# Tuning a nanobody against ribosomal protein bL17

An isoleucine sits in a loop of bL17, flanked by a lysine and a pair of glycines, offering a greasy handle on a largely polar site. The target was this large ribosomal subunit protein from Candidatus Gottesmanbacteria, and the binder was a 123-residue nanobody. All structures and outcomes here were computed, and none came from an assay.

Target sequence: MKHRVFGKKLNRDIKERKALFRNLINSLIIYGRIKTTLAKAKAIRSLIEKLVTKAKDGSRSQVNQIASFLTRKEPVKKLVNEIAPRFKDKIGGYIRMVRIGKRQGDNAEVVMMEWTAPPAPQTPLKPASAKSTDKKNAEKPKKVKTEKKK

Starting nanobody: QVQLVESGGGLVQAGGSLRLSCTASGRTSSIENGAWFRQAPGKERDRVSAIYSGGIDTWYHDSVKGRFTISRDNAKNTVYLQMNSLKPEDTAVYYCAANFLEDEETDEYKNYWGQGTQVTVSS

Numbering runs sequentially along each chain, not by an antibody scheme. In the starting model, the binder's Phe37, Ala97 and Asn99 gathered around that isoleucine, target Ile91. CDR2 lay along a helical face bearing target Ser46, Glu49, Lys50 and Thr53, while binder Tyr109 reached target Arg45. Each mutant was built on the best design so far, called the parent, and compared with it.

## 1. p.Ser53Asp

Predicted binding after p.Ser53Asp was much weaker. The binder's Ser53, in CDR2, had only grazed target Ser46, and the aspartate mutant could not be placed on the target with confidence. So light a contact explains little, though the spot may lack room for a larger, charged group. Serine stayed.

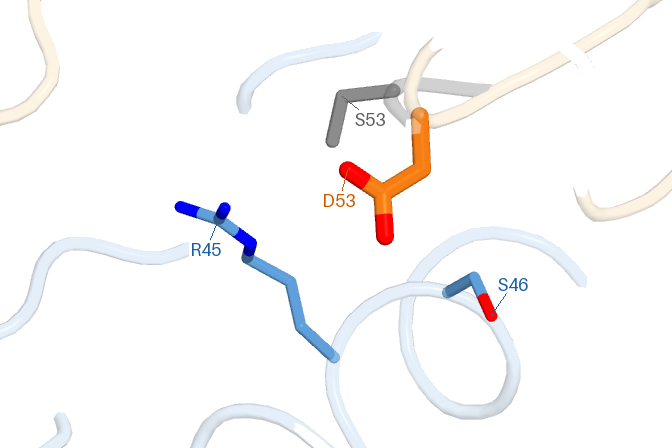
The p.Ser53Asp change near target Arg45 and Ser46, with the old side chain gray, the new one orange and target residues blue. In every panel, a dashed line is a polar contact in that particular model; a bond that most other predictions lack is treated as absent in the text.

## 2. p.Tyr52Phe

As a result of p.Tyr52Phe, predicted affinity increased. The binder's CDR2 tyrosine had rested against target Ser46, Glu49 and Lys50 and hydrogen-bonded to target Thr53. Phenylalanine kept the packing and leaned on Thr53 instead. A hydroxyl must shed water to enter an interface, and this one's hydrogen bond may not have repaid the cost. This mutant became the parent.

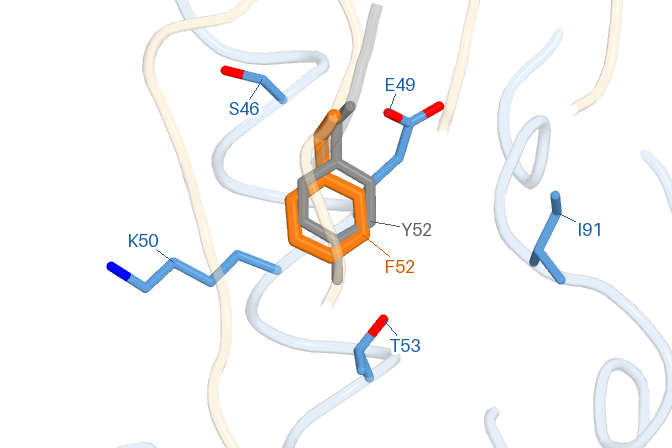
The p.Tyr52Phe change with target Ser46, Glu49, Lys50, Thr53 and Ile91.

## 3. p.Phe52Lys

The modelled interface after p.Phe52Lys was plausibly far less stable. Where the binder's ring had covered the target helix from Ser46 to Thr53, lysine left no reliable bound arrangement. A flexible, charged chain is probably a poor substitute for a flat nonpolar surface, especially beside target Lys50. The parent kept Phe52.

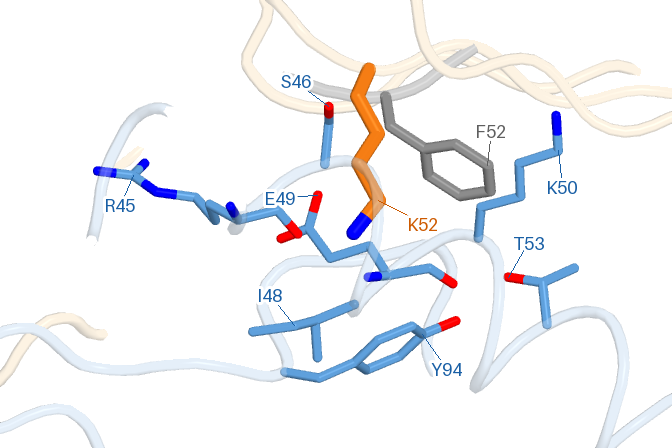
The p.Phe52Lys mutant laid onto the parent's pose, near target Arg45, Ser46, Glu49, Lys50 and Thr53.

## 4. p.Ala97Val

The p.Ala97Val change was predicted to hurt binding. Both alanine and valine at this CDR3 position touched target Ile91, so the contacts alone do not explain the loss. Valine's extra methyl groups may have crowded a space that alanine already filled. The change was dropped.

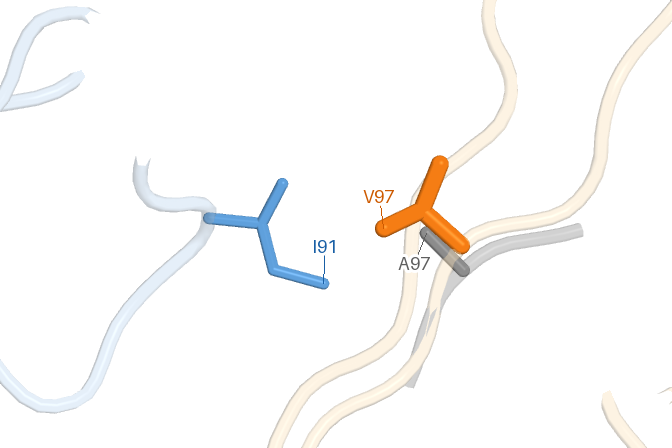
The p.Ala97Val change beside target Ile91.

## 5. p.Asn33Asp

The CDR1 change p.Asn33Asp in the binder was predicted to weaken binding. Asparagine had lain against target Gly92. Aspartate formed a salt bridge with target Arg45, but also sat near the negative charge of target Glu49. Elsewhere, binder Tyr109 traded its hydrogen bond to Arg45 for packing, binder Asp57 paired with target Lys50, and binder Glu108 met target Arg96. Repulsion from Glu49 may have helped outweigh these gains. Asn33 stayed.

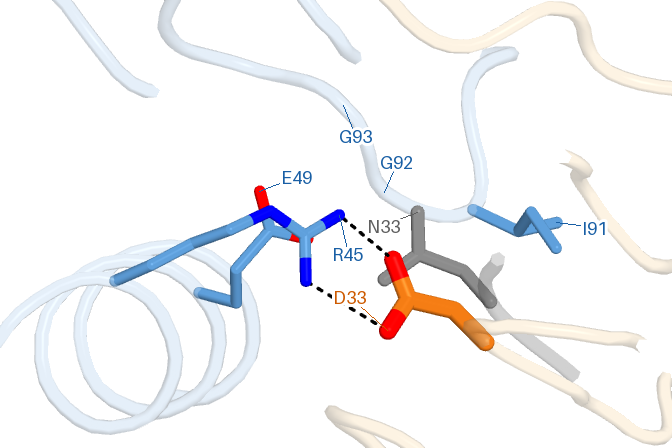
The p.Asn33Asp change among target Arg45, Glu49, Ile91, Gly92 and Gly93.

## 6. p.Thr58Ile

When introduced into this binder, p.Thr58Ile impaired predicted binding. The CDR2 threonine had made a backbone hydrogen bond with target Lys50, whereas isoleucine only brushed that residue. A bulkier branched side chain might have nudged the binder's backbone, but the contacts do not settle the cause. The parent was unchanged.

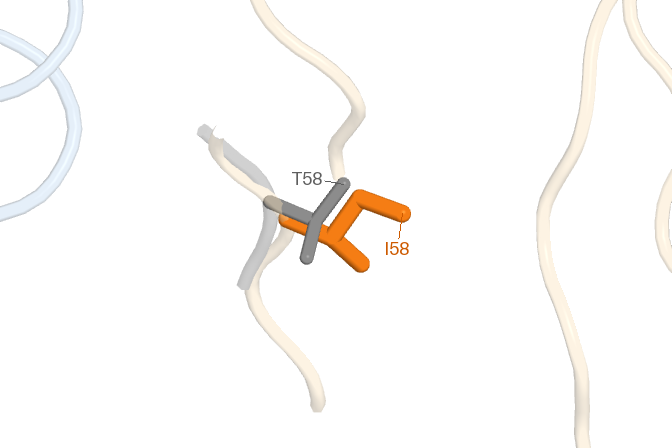
The p.Thr58Ile change, with no target residue near enough to draw.

## 7. p.Tyr109Gln

Predicted binding after p.Tyr109Gln was stronger. In CDR3, tyrosine had hydrogen-bonded to target Arg45 and rested on target Gly93; glutamine kept only the Gly93 contact. Meanwhile, binder Asn33 gained a hydrogen bond to target Glu49 and packing against Ile91, and binder Ser53 settled against Arg45.

Binder Trp59 left target Lys54, and binder Asp62 lost its hydrogen bonds to target Ser59 and Gln62. Removing the bulky ring may have let the nanobody sit better between helix and loop, at the expense of the site's edge. Gln109 was carried forward alongside Phe52.

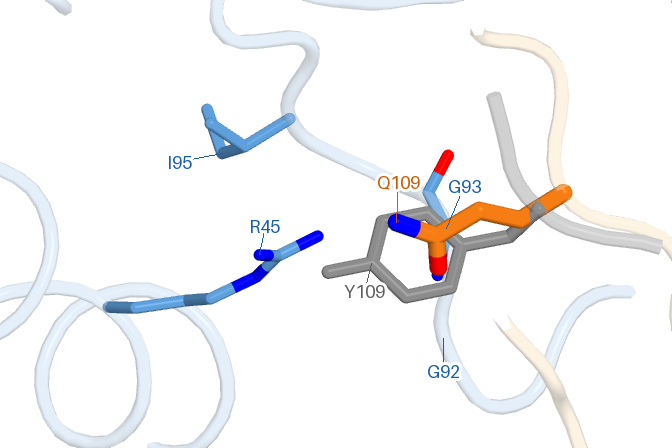
The p.Tyr109Gln change, with the old binder laid onto the new pose near target Arg45, Gly92, Gly93 and Ile95.

## 8. p.Phe52Tyr

As a result of p.Phe52Tyr, predicted affinity fell sharply. Restoring the hydroxyl restored the hydrogen bond to target Thr53, and binder Asp62 again bonded to target Ser59 and Gln62. But the binder's Asn33 and Ala35 came off target Ile91, and its Ser53 no longer packed against target Arg45. Accommodating the hydroxyl seems to have traded close packing for less useful polar contacts. Phe52 stayed.

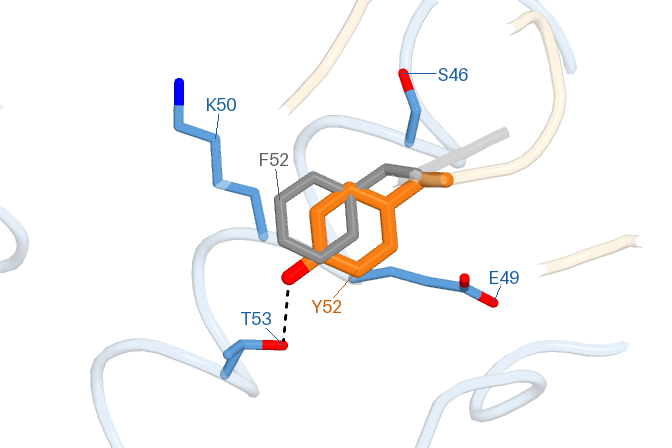
The p.Phe52Tyr change against target Ser46, Glu49, Lys50 and Thr53.

## 9. p.Phe52Leu

The modelled interface after p.Phe52Leu was plausibly much less stable. Phenylalanine had spanned target Ser46, Glu49, Lys50 and Thr53, but with leucine no convincing complex emerged. Being hydrophobic was evidently not enough at this binder position, which probably needed the ring's breadth and flatness too. The mutant was set aside.

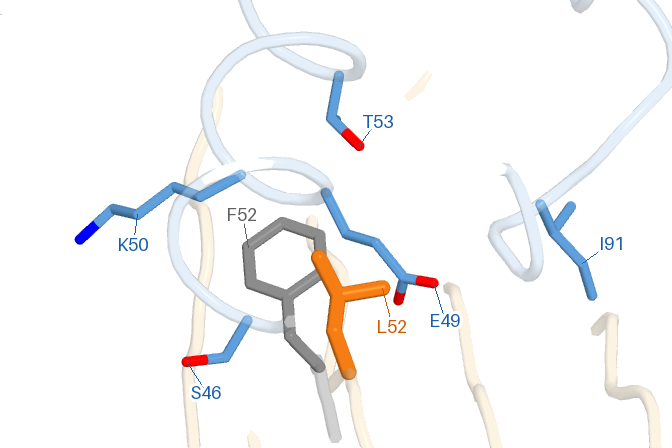
The p.Phe52Leu change with target Ser46, Glu49, Lys50, Thr53 and Ile91.

## 10. p.Ser53Gly

The p.Ser53Gly change was predicted to hurt binding badly. In this parent, the binder's Ser53 packed against target Arg45 and held target Glu49 through both backbone and side-chain hydrogen bonds. Glycine merely grazed target Ser46. Binder Asn33 and Asn111 also slipped off target Ile91 and Lys90, respectively, and binder Asp62 approached the like-charged target Asp57. Losing the hydroxyl and loosening the backbone probably unseated CDR2. Serine was retained.

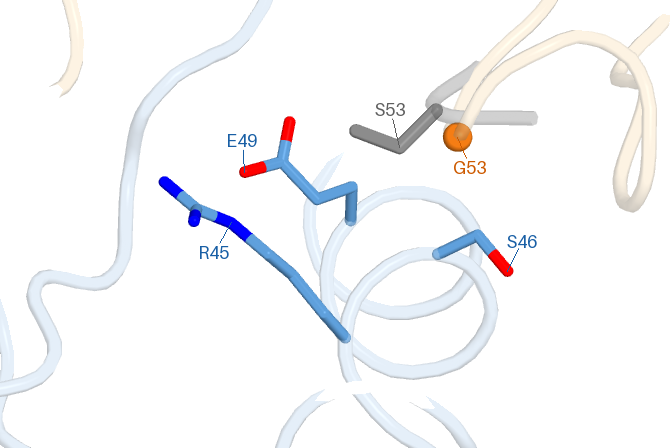
The p.Ser53Gly change near target Arg45, Ser46 and Glu49.

## 11. p.Asp57Arg

The CDR2 change p.Asp57Arg in the binder was predicted to weaken binding greatly. Aspartate had nestled against target Ser46 and hydrogen-bonded to it, while the arginine mutant had no dependable placement. A long, positive side chain would be expected to suit this spot poorly, with target Lys50 a helical turn away. The binder kept Asp57.

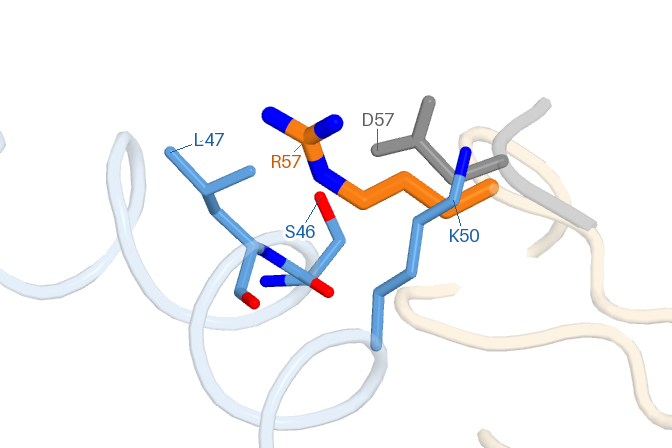
The p.Asp57Arg mutant laid onto the parent's pose, beside target Ser46, Leu47 and Lys50.

## 12. p.Thr58Met

When introduced into this binder, p.Thr58Met had little effect on predicted binding. Like isoleucine, methionine gave up the backbone hydrogen bond to target Lys50, so that loss alone is unlikely to explain the isoleucine result. Binder Asp62 regained its bond to target Gln62, while binder Asn33 left target Ile91. An unbranched chain may be easier to accommodate, though the two mutants had different parents. Thr58 remained.

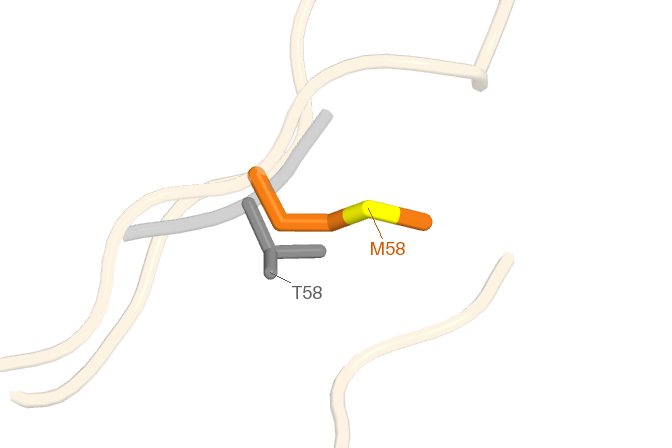
The p.Thr58Met change, with no target residue close enough to show.

## 13. p.Leu101Met

Predicted binding after p.Leu101Met was about the same. Both side chains at this CDR3 position only skimmed target Arg45, although binder Asp62 picked up a hydrogen bond to target Gln62. Swapping one nonpolar chain for another at the fringe probably left little to gain or lose. The parent stood.

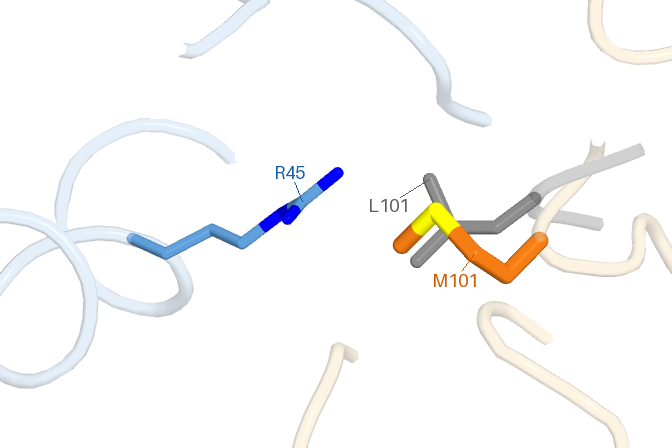
The p.Leu101Met change near target Arg45.

## 14. p.Asn99Ala

As a result of p.Asn99Ala, predicted affinity increased. The CDR3 asparagine had touched target Ile91 and Gly92 and hydrogen-bonded to the backbone of target Gly93. Alanine kept only the Ile91 contact, a natural partner for a methyl group.

Further along CDR3, binder Glu104 and Glu105 gained backbone hydrogen bonds with target Arg99, and binder Thr106 paired backbone to backbone with target Met97. The smaller residue may have freed CDR3 to lie along that target strand. Ala99 joined Phe52 and Gln109 in the new parent.

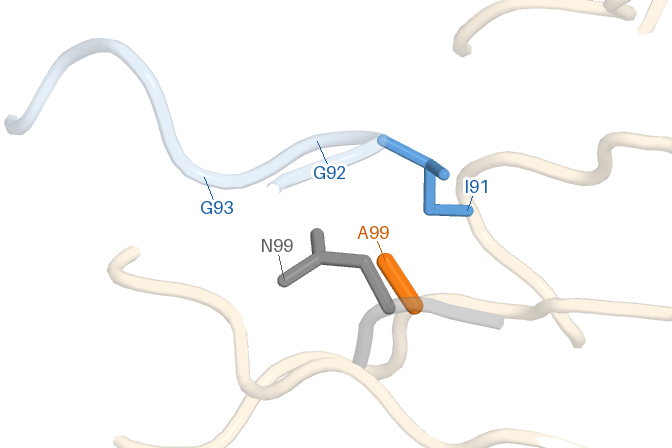
The p.Asn99Ala change beside target Ile91, Gly92 and Gly93.

## 15. p.Ser53Tyr

The modelled interface after p.Ser53Tyr was plausibly far less stable. Tyrosine still packed against target Arg45 but lost serine's hydrogen bonds to target Glu49. Binder Glu104 and Asn111 also lost hydrogen bonds to target Arg99 and Gly92, respectively. The ring was probably too large to let CDR2 reach Glu49 as serine had. Ser53 stayed.

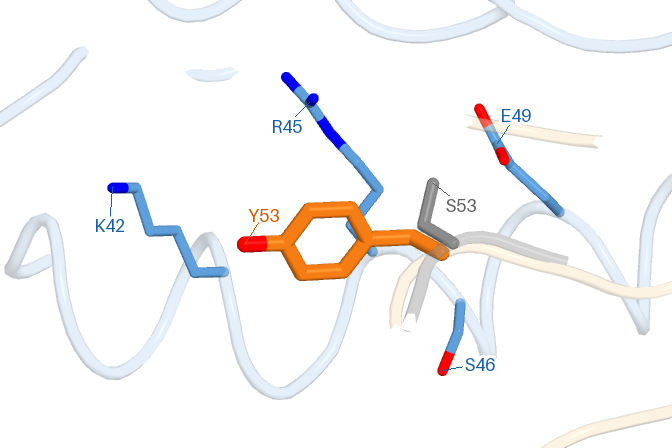
The p.Ser53Tyr change among target Lys42, Arg45, Ser46 and Glu49.

## 16. p.Leu101Thr

The p.Leu101Thr change was predicted to be roughly neutral for binding. Neither the parent's leucine nor the smaller, polar threonine made lasting contact with the target. Together with the methionine mutant, this suggested a CDR3 position that contributed little to the interface. Leucine was kept.

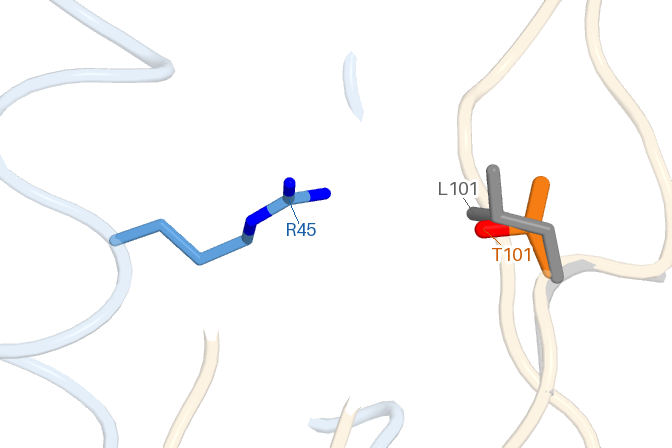
The p.Leu101Thr change near target Arg45.

## 17. p.Ser53Gly

The CDR2 change p.Ser53Gly, now in the binder carrying Ala99, was predicted to weaken binding. Glycine again gave up serine's hold on target Arg45 and Glu49 for a glancing touch on Ser46. This time binder Asn111 and Trp113 gained packing against target Ile91, which may be why the loss was less severe than before. The change was not kept.

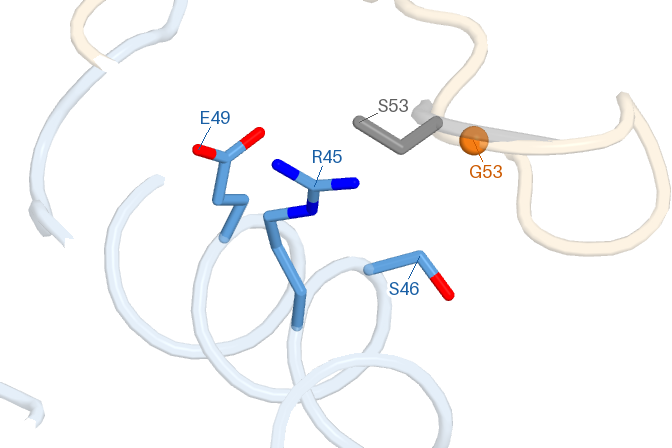
The p.Ser53Gly change with target Arg45, Ser46 and Glu49.

## 18. p.Asp107Gly

When introduced into this binder, p.Asp107Gly left predicted binding about level. The CDR3 aspartate had formed salt bridges with target Arg45 and Arg99 and touched target Met97. Glycine only brushed target Ile95, and binder Glu104 lost its backbone bond to Arg99. The contacts do not explain so mild an outcome, though salt bridges exposed to water often contribute little. The parent kept Asp107.

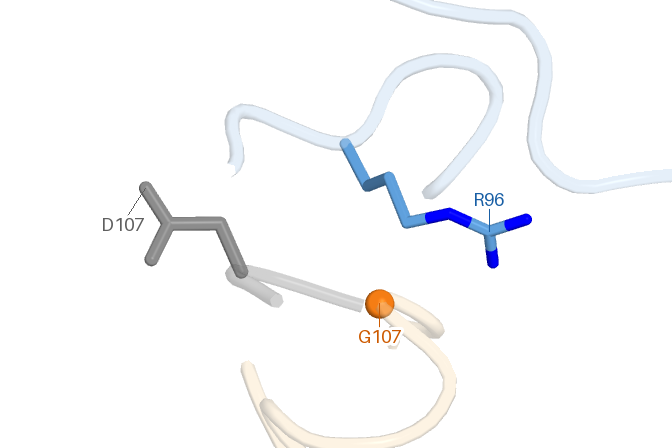
The p.Asp107Gly change, with the old binder laid onto the new pose near target Arg96.

## What this target wants

The best design was mutant 14, carrying p.Tyr52Phe + p.Tyr109Gln + p.Asn99Ala. It was predicted to bind far better than the starting nanobody, with a confidently modelled interface.

Final nanobody: QVQLVESGGGLVQAGGSLRLSCTASGRTSSIENGAWFRQAPGKERDRVSAIFSGGIDTWYHDSVKGRFTISRDNAKNTVYLQMNSLKPEDTAVYYCAAAFLEDEETDEQKNYWGQGTQVTVSS

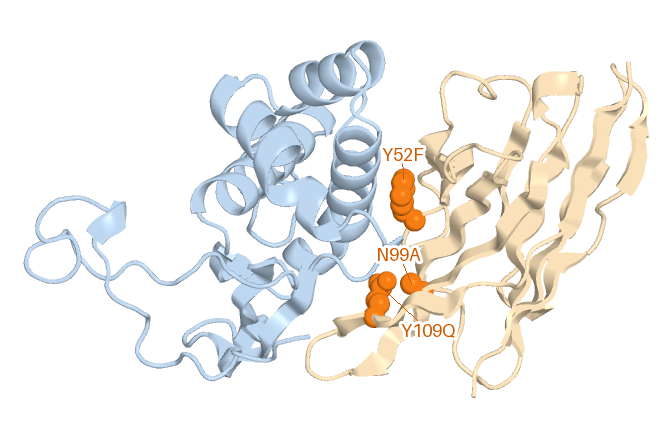
The final complex, with the target pale blue, the binder pale orange and side chains that differ from the start shown as orange spheres.

Along the target helix, the predictions favored a plain aromatic ring at binder position 52, serine at 53 to engage target Glu49, and aspartate over arginine at 57, against target Ser46. Around target Ile91, they favored alanine at binder positions 97 and 99, neutral asparagine at 33, and glutamine over tyrosine at 109, beside target Gly93. The binder's Ala35, Phe37 and Asn111 also met this loop, and its Trp59 lay on target Thr53, but these were never varied.

Binder residues 104 to 108 followed the target strand from Arg96 to Arg99 with backbone hydrogen bonds and salt bridges, although the charge at 107 appeared dispensable. Position 101 tolerated both replacements, and 58 accepted methionine but not isoleucine.

The predictions argued against tyrosine, leucine or lysine at binder position 52, against aspartate, glycine or tyrosine at 53, and against a negative charge at 33 or extra bulk at 97. Above all, they favored fit over individual polar contacts: each change that was kept gave up a hydrogen bond for a smaller side chain.